# Mutating a minibinder against a Bacteroidota immunity protein

The target was immunity protein 50 of a polymorphic toxin system, from Bacteroidota.

Target sequence (possibly one domain of the protein): MTVNKIISTITENLIKYPNIKFEIANDDELNIFKENNDGFDICIQTADRENTMYFDKFHWHYDNNEEETNEMLDQLIFALAGISRIKEISRNGKAFKWTLQIQDKENIWHDNGTMGIMNFNFFSKAEIKYYQNNLLPKEKLFEDTYEEQ

Starting minibinder: MSYFEEVVSVIRKYADEEEFEEVLNFALRALELSGGEVLVPIKEEGNKATIIFDYYDEDGEPRIKTYYLSQ

Backbone model:
């Protein structure tokens, strides 16, 4: 638990894709930058007991074990390839809820977690905006994933 | 509907009566400690839900509290 290789493992693979811009801070934070304003930045922060992955404001916490690390890495790949997207919900110009969505083979989007600002505010009007990356070739990922089955 | 009401709805769906009161009471305390706003990630899968409260403790330090609920 004193050595975390998640960042080095990810960056060793990211350098194979020169279009992907990334930066490491303080040995414990990896930042992967969006390609345009329709995408989202990705941040991975590592720690002894847990790791946190941000898709812009949306985030999830992963315990530092094999199963949850593999889940985090799968979600990272989906985010880079545009297999997942962030559905942002705003009221009166202020975002308050973010839902991670994952696309299946039939191009149907499924919810895979929601994060929101919990307060007692009620608003009747909602605006929806989607953010999606296209940093990895989606076709190659689908081929590799389904060949294992 | 407020996101608070959405959070309570998830707690009610997956928690028994005793757990519901415990988690609801924590959510209300977290709101009190955090100036009325708490970030709450939720993931539902099958008959289970994970609810995380990103809040500030009595000393103003950022903390998380995770509840694993199942029907």
């Amino acid at each position: 638990m004193t050595v975390n290789k998640i960042i080095s493992t990810i960056t060793e693979n990211l350098i194979k894709y020169p279009n992907i811009k990334f930066e490491i801070a303080n040995d414990d934070e990896l930042n992967i930058f969006k390609e345009n304003n329709d995408g989202f930045d990705i941040c991975i922060q590592t720690a002894d007991r847990e790791n946190t992955m941000y898709f812009d404001k949306f985030h999830w916490h992963y315990d530092n074990n094999e199963e949850e690390t593999n889940e985090m890495l799968d979600q990272l790949i989906f985010a880079l390839a545009g297999i997942s997207r962030i559905k942002e919900i705003s009221r009166n110009g202020k975002a308050f809820k973010w839902t991670l969505q994952i696309q299946d083979k039939e191009n149907i989007w499924h919810d895979n977690g929601t994060m929101g600002i919990m307060n007692f505010n009620f608003f009747s009007k909602a605006e929806i905006k989607y953010y999606q990356n296209n940093l990895l070739p989606k076709e190659k990922l689908f081929e590799d994933t389904y060949e294992e089955q | 509907m407020s996101y608070f009401e959405e959070v309570v709805s998830v707690i009610r769906k997956y928690a028994d009566e005793e757990e519901f009161e415990e988690v609801l009471n924590f959510a209300l305390r977290a709101l009190e400690l955090s100036g009325g706003e708490v970030l709450v990630p939720i993931k539902e899968e099958g008959n289970k839900a994970t609810i995380i409260f990103d809040y500030y403790d009595e000393d103003g330090e950022p903390r998380i509290k995770t509840y694993y609920l199942s029907q």

All structures and binding changes described here came from a computational model judging predicted complexes, and none was measured.

## Helix 1 and strand 1

The first step, E6→S in the binder's helix 1, left predicted binding essentially unchanged. The glutamate had formed a salt bridge with target K97, whereas serine found no lasting partner. That ion pair apparently contributed little, and the starting design remained the running best.

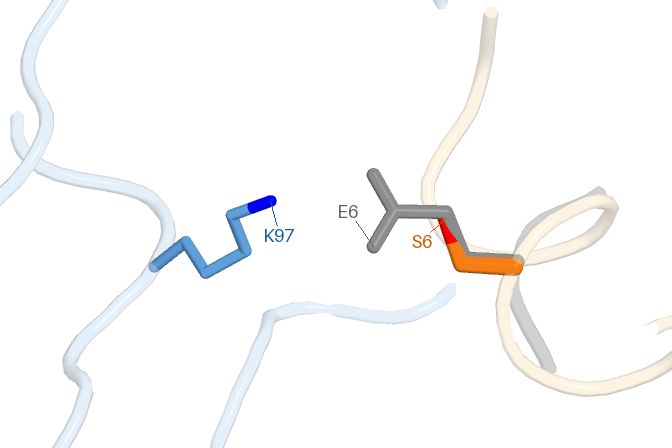
E6→S beside target K97, with the old side chain in gray, the new one in orange and the target in blue. In every panel, a dashed line is a polar contact in that particular model; some don't hold up in repeat predictions, and the text doesn't count them.

With V38→I in binder strand 1, the modelled interaction got weaker. Isoleucine kept valine's backbone hydrogen bond and packing with target M118. Elsewhere, however, binder A27 lost touch with M118, binder S2 left target F120, and binder F4 lost its backbone hydrogen bond to target N119. The extra methyl group may have crowded this region.

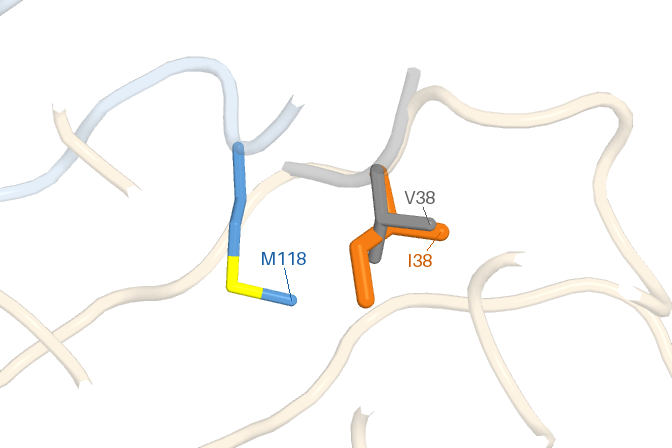
V38→I shown with target M118.

Back in helix 1, E6→A had a neutral predicted effect. Alanine, like serine, gave up the salt bridge to target K97 and put nothing in its place. Salt bridges near solvent often add little, because water already satisfies both charges, and that may have applied here.

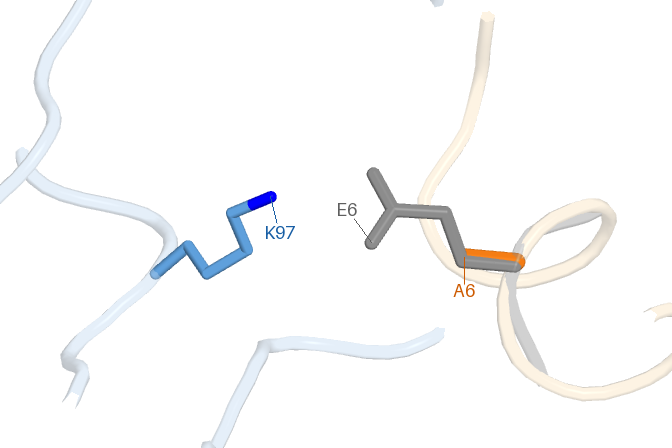
E6→A next to target K97.

The strand 1 pair V38→W/K43→R was strongly disfavored by the calculation. W38 retained the backbone hydrogen bond to target M118 but no longer nestled against it, and binder A27 also lost its M118 contact. R43 kept lysine's contact with target W60 and salt bridge to target E71, while adding contacts with target N112 and G113. Given the isoleucine result, bulk at position 38 was the likelier cause, although this step did not separate the mutations.

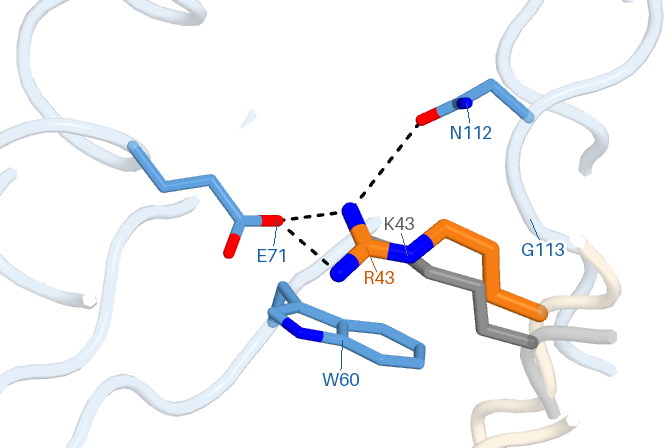
K43→R among target W60, E71, N112 and G113.

Predicted affinity rose with V40→Q/I42→Y, also in strand 1, and this design became the running best. Q40 preserved valine's backbone hydrogen bond to target G116 and its contact with target M118. Y42 kept the backbone hydrogen bond to target T114 and now also rested against that residue. The added packing was a plausible source of the gain, but neither mutation was tested alone. Binder A27 lost its M118 contact here too, so that contact seemed dispensable.

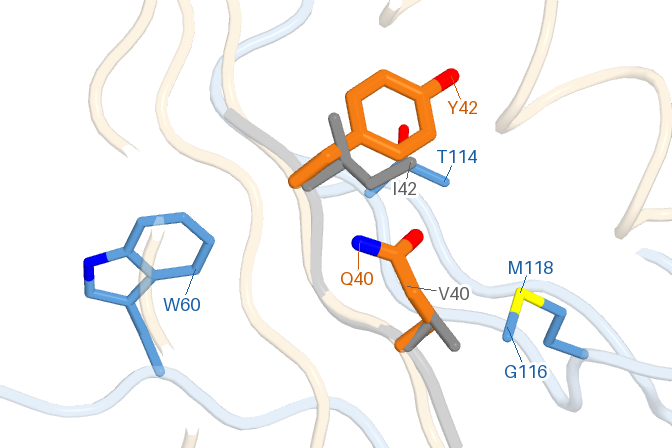
V40→Q/I42→Y with target W60, T114, G116 and M118.

Next came Y3→F in helix 1, which reduced predicted binding. Tyrosine had lain across target K97 and the target strand from T114 to M118, hydrogen bonding to the backbone of G116. Phenylalanine covered most of the same surface but lost that bond and the contact with target M115. Since the residues differ only by a hydroxyl, that group probably helped anchor the helix.

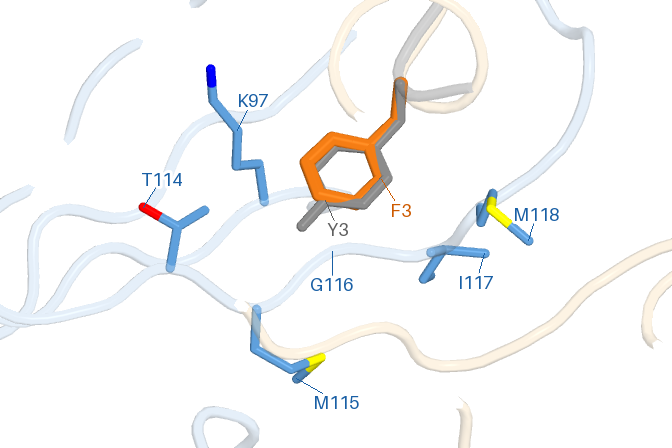
Y3→F against target K97 and T114 through M118.

Q40→R made predicted affinity fall sharply. Glutamine had paired with the backbone of target G116 and touched target M118, but the arginine variant could not be placed on the target with confidence, so there were no reliable new contacts to interpret. A long, charged side chain may be hard to accommodate beside the nonpolar M118.

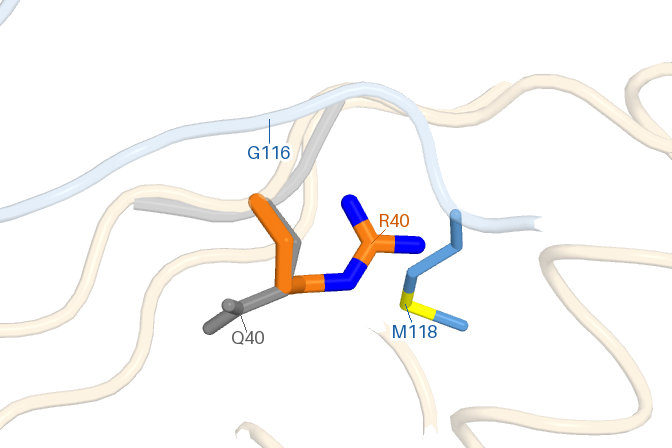
Q40→R near target G116 and M118.

## The binder's sheet and the target's H59 to H61 patch

The calculation favored P41→L in strand 1, and the mutation was carried forward. Proline had touched target W60 and M115, and leucine held on to both while extending to target H59. Binder L39 also gained contact with M115, though binder S2 and Y3 shed some packing. Leucine probably covered this largely aromatic and nonpolar patch more fully. Removing proline, which lacks a backbone NH and often distorts strands, may have helped as well.

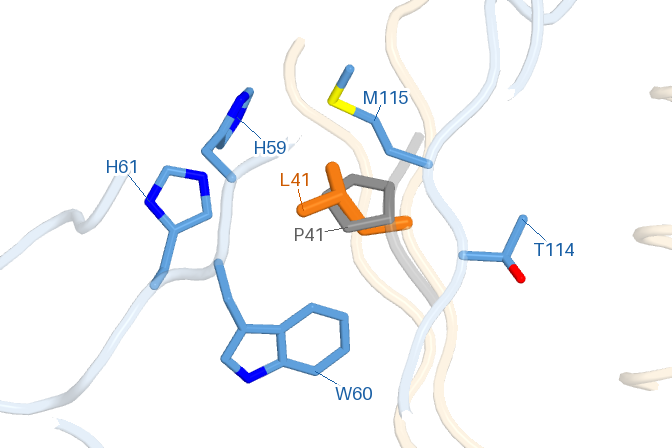
P41→L surrounded by target H59, W60, H61, T114 and M115.

In strand 2, D54→N left predicted binding about where it was, so the running best kept its aspartate. D54 had been hydrogen bonding to target H59 and H61, while asparagine engaged neither consistently. Meanwhile, binder S2 and F4 regained their links to target F120 and N119, respectively. Either aspartate's bonds were worth little, or the gains elsewhere offset their loss.

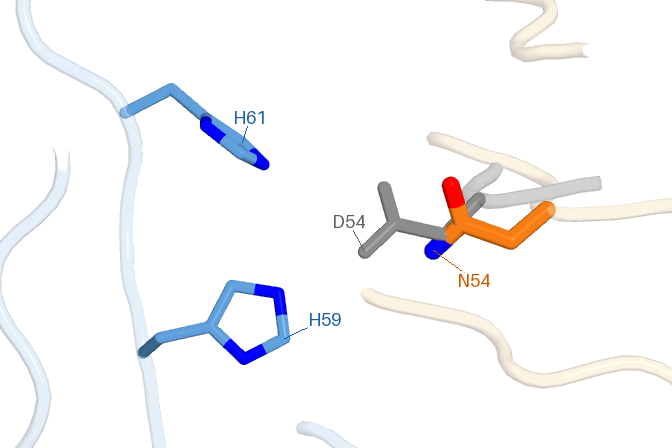
D54→N beside target H59 and H61.

The predicted effect of L41→V was negative. Valine still met target W60 and M115 but fell short of target H59, and binder D54 lost its hold on target H61. Valine usually suits a strand well, which suggested that leucine's advantage involved its reach as well as any benefit to the backbone.

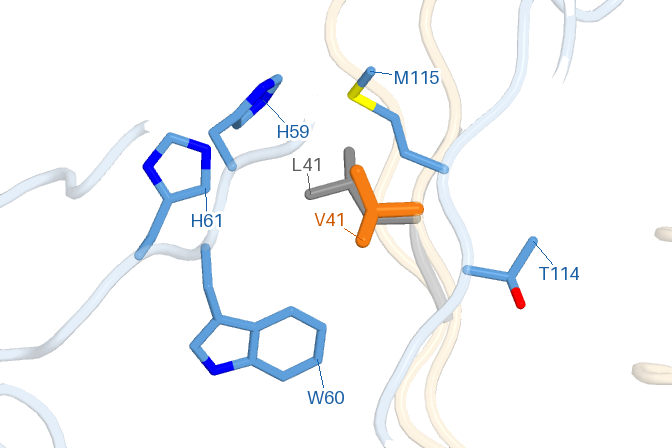
L41→V with target H59, W60, H61, T114 and M115.

Y68→K, in binder strand 3, made no appreciable difference to predicted affinity. The tyrosine had only grazed target D63 and E68, and lysine formed a salt bridge with the latter. Adding a peripheral ion pair thus seemed to matter as little as removing one at binder position 6, and the mutation was not kept.

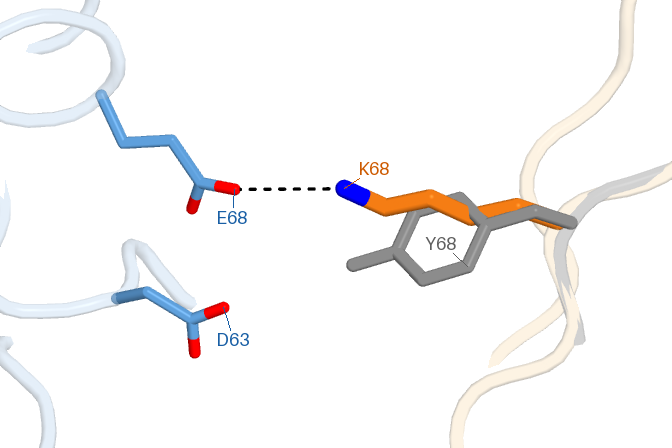
Binder Y68→K near target D63 and E68.

The modelled interaction weakened with L39→F/Q40→N in strand 1. L39 had touched target H59 and M115, whereas phenylalanine touched target M115 and I117. N40 made the same contacts as glutamine, with target G116 and M118. Either the shift away from H59 or the shorter amide could have been responsible, and the contacts did not settle which.

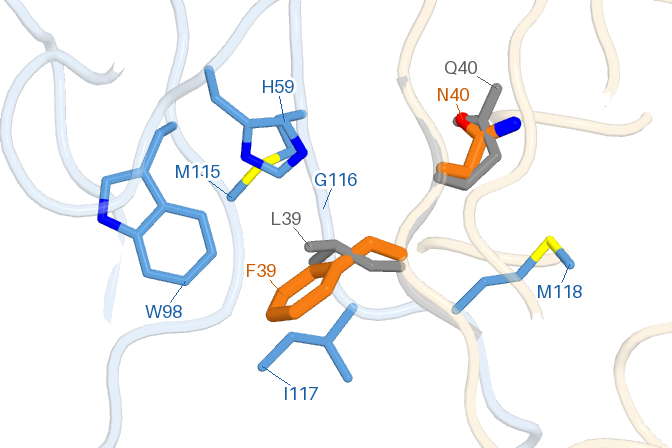
L39→F/Q40→N with target H59, W98 and M115 through M118.

Predicted binding held roughly steady after V38→A/E45→D, and the running best stayed as it was. Alanine kept the backbone hydrogen bond to target M118 but lost valine's packing there. Binder A27 came into contact with M118 as binder V7 dropped away. D45 no longer sat close to target E71, as the like-charged E45 had. Position 38 seemed to tolerate shrinking better than growing, although relief of that repulsion could have masked a cost.

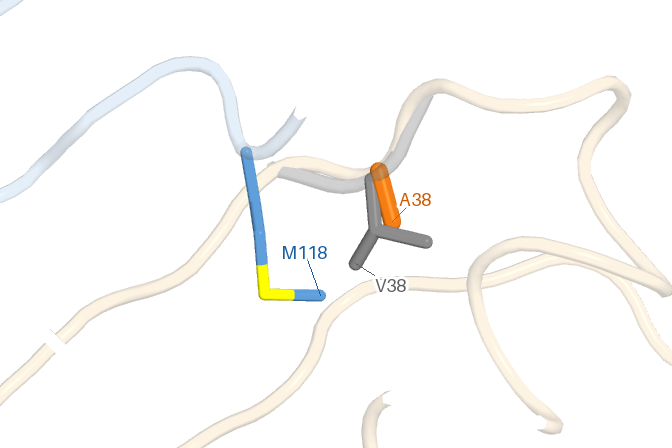
V38→A next to target M118.

D54→E improved predicted binding and joined the running best. Like aspartate, glutamate hydrogen bonded to target H59 and H61, but its packing moved from H61 to H59, which binder L39 ceased to touch. The extra methylene may have let the carboxylate meet the histidines with better geometry. That reading would fit the asparagine result, in which losing the shorter side chain's bonds had little predicted cost.

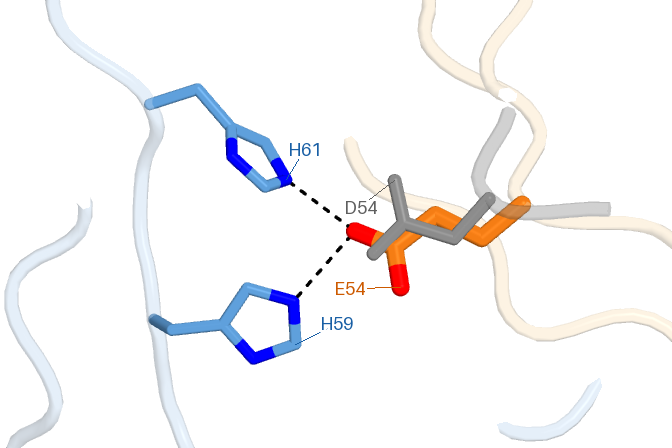
D54→E alongside target H59 and H61.

With L41→G, predicted affinity fell. Leucine's packing against target H59, W60 and M115 gave way to only glancing contact with target W60, T114 and M115. Glycine presumably left the patch uncovered and made the strand more flexible. Proline, valine and glycine had now all fared worse than leucine, the only one of them to reach H59.

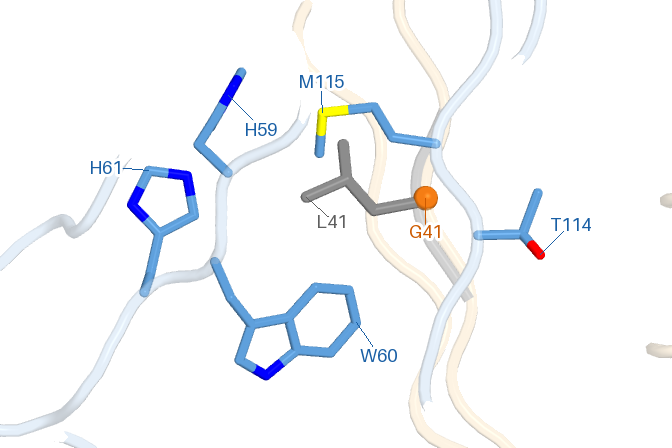
L41→G amid target H59, W60, H61, T114 and M115.

## The helices around target M118 and the far end of strand 1

In binder helix 2, L31→G made the modelled interaction much weaker. Leucine had leaned on target M118 and F120, and glycine maintained contact with neither. The other interface contacts were unaffected, pointing to the loss of this hydrophobic packing as the likely cause. Glycine's poor helix propensity may have added to the cost.

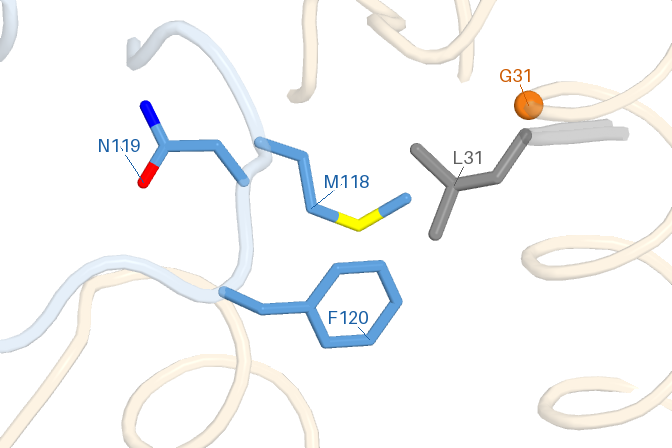
L31→G facing target M118, N119 and F120.

K43→L in strand 1 was neither favored nor disfavored by the calculation, and lysine was retained. Leucine lay against target W60, N112 and G113, just as lysine did in the running best, but could not form the salt bridge to target E71. The like-charge approach of binder E45 to E71 also disappeared. The nonpolar part of lysine may have been what counted, or the electrostatic changes may have cancelled.

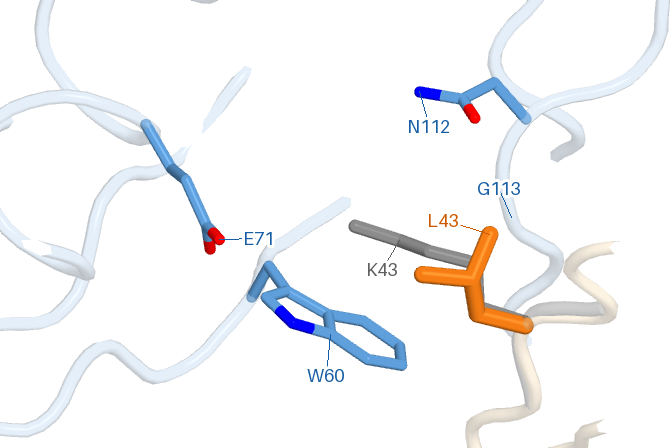
K43→L with target W60, E71, N112 and G113.

F4→S in helix 1 had a large negative predicted effect. Phenylalanine had pressed against target M118, whereas serine hydrogen bonded to the backbone of target N119. Binder E37 lost its own hydrogen bond to N119, and new contacts from binder Y3 and E5 to target I117 and F122 did not compensate. As with L31, stripping a large hydrophobic side chain from around M118 was the probable cause.

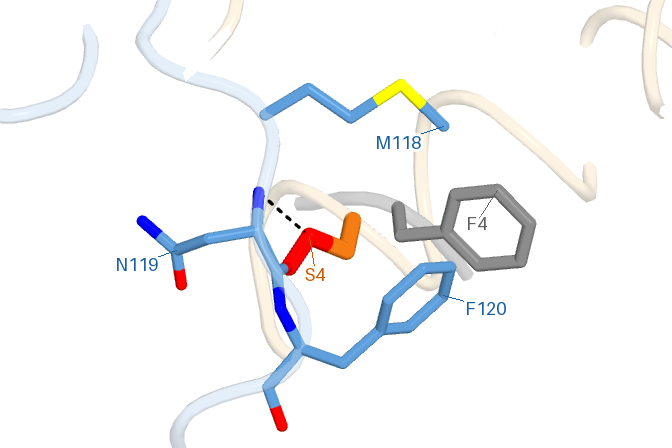
F4→S beside target M118, N119 and F120.

## The interface as a whole

The overall best design carried V40→Q/P41→L/I42→Y/D54→E. Its predicted binding was greatly improved over the start, and its interface was modelled with confidence.

Final sequence: MSYFEEVVSVIRKYADEEEFEEVLNFALRALELSGGEVLQLYKEEGNKATIIFEYYDEDGEPRIKTYYLSQ

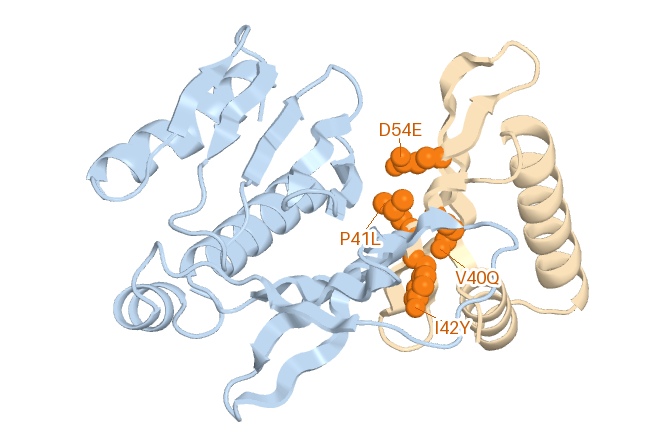
The final complex, with the target in pale blue, the binder in pale orange and side chains that differ from the start as orange spheres.

The predictions favored a binder whose strand 1 paired, through the backbones of positions 38, 40 and 42, with target M118, G116 and T114. Around target M118, they favored large hydrophobic side chains from the helices, namely binder F4 and L31, with L31 also reaching target F120. At binder position 3, they preferred tyrosine, which supplied both a ring and a hydrogen bond to the target backbone. Glutamine at 40 and tyrosine at 42 were favored as a pair, with their separate contributions unknown.

At the target's H59 to H61 patch, reach appeared to matter. The calculation preferred leucine at binder position 41, spanning target H59, W60 and M115, and glutamate at 54, engaging both histidines. Salt bridges from binder positions 6, 43 and 68 made little predicted difference, so the outlying charges looked like a poor place to seek gains.

By these predictions, the things to avoid were side chains larger than valine at binder position 38, arginine at 40, phenylalanine at 39 combined with asparagine at 40, and proline or short residues at 41. Removing the Y3 hydroxyl was also disfavored, and trading F4 or L31 for a small residue carried some of the heaviest predicted costs.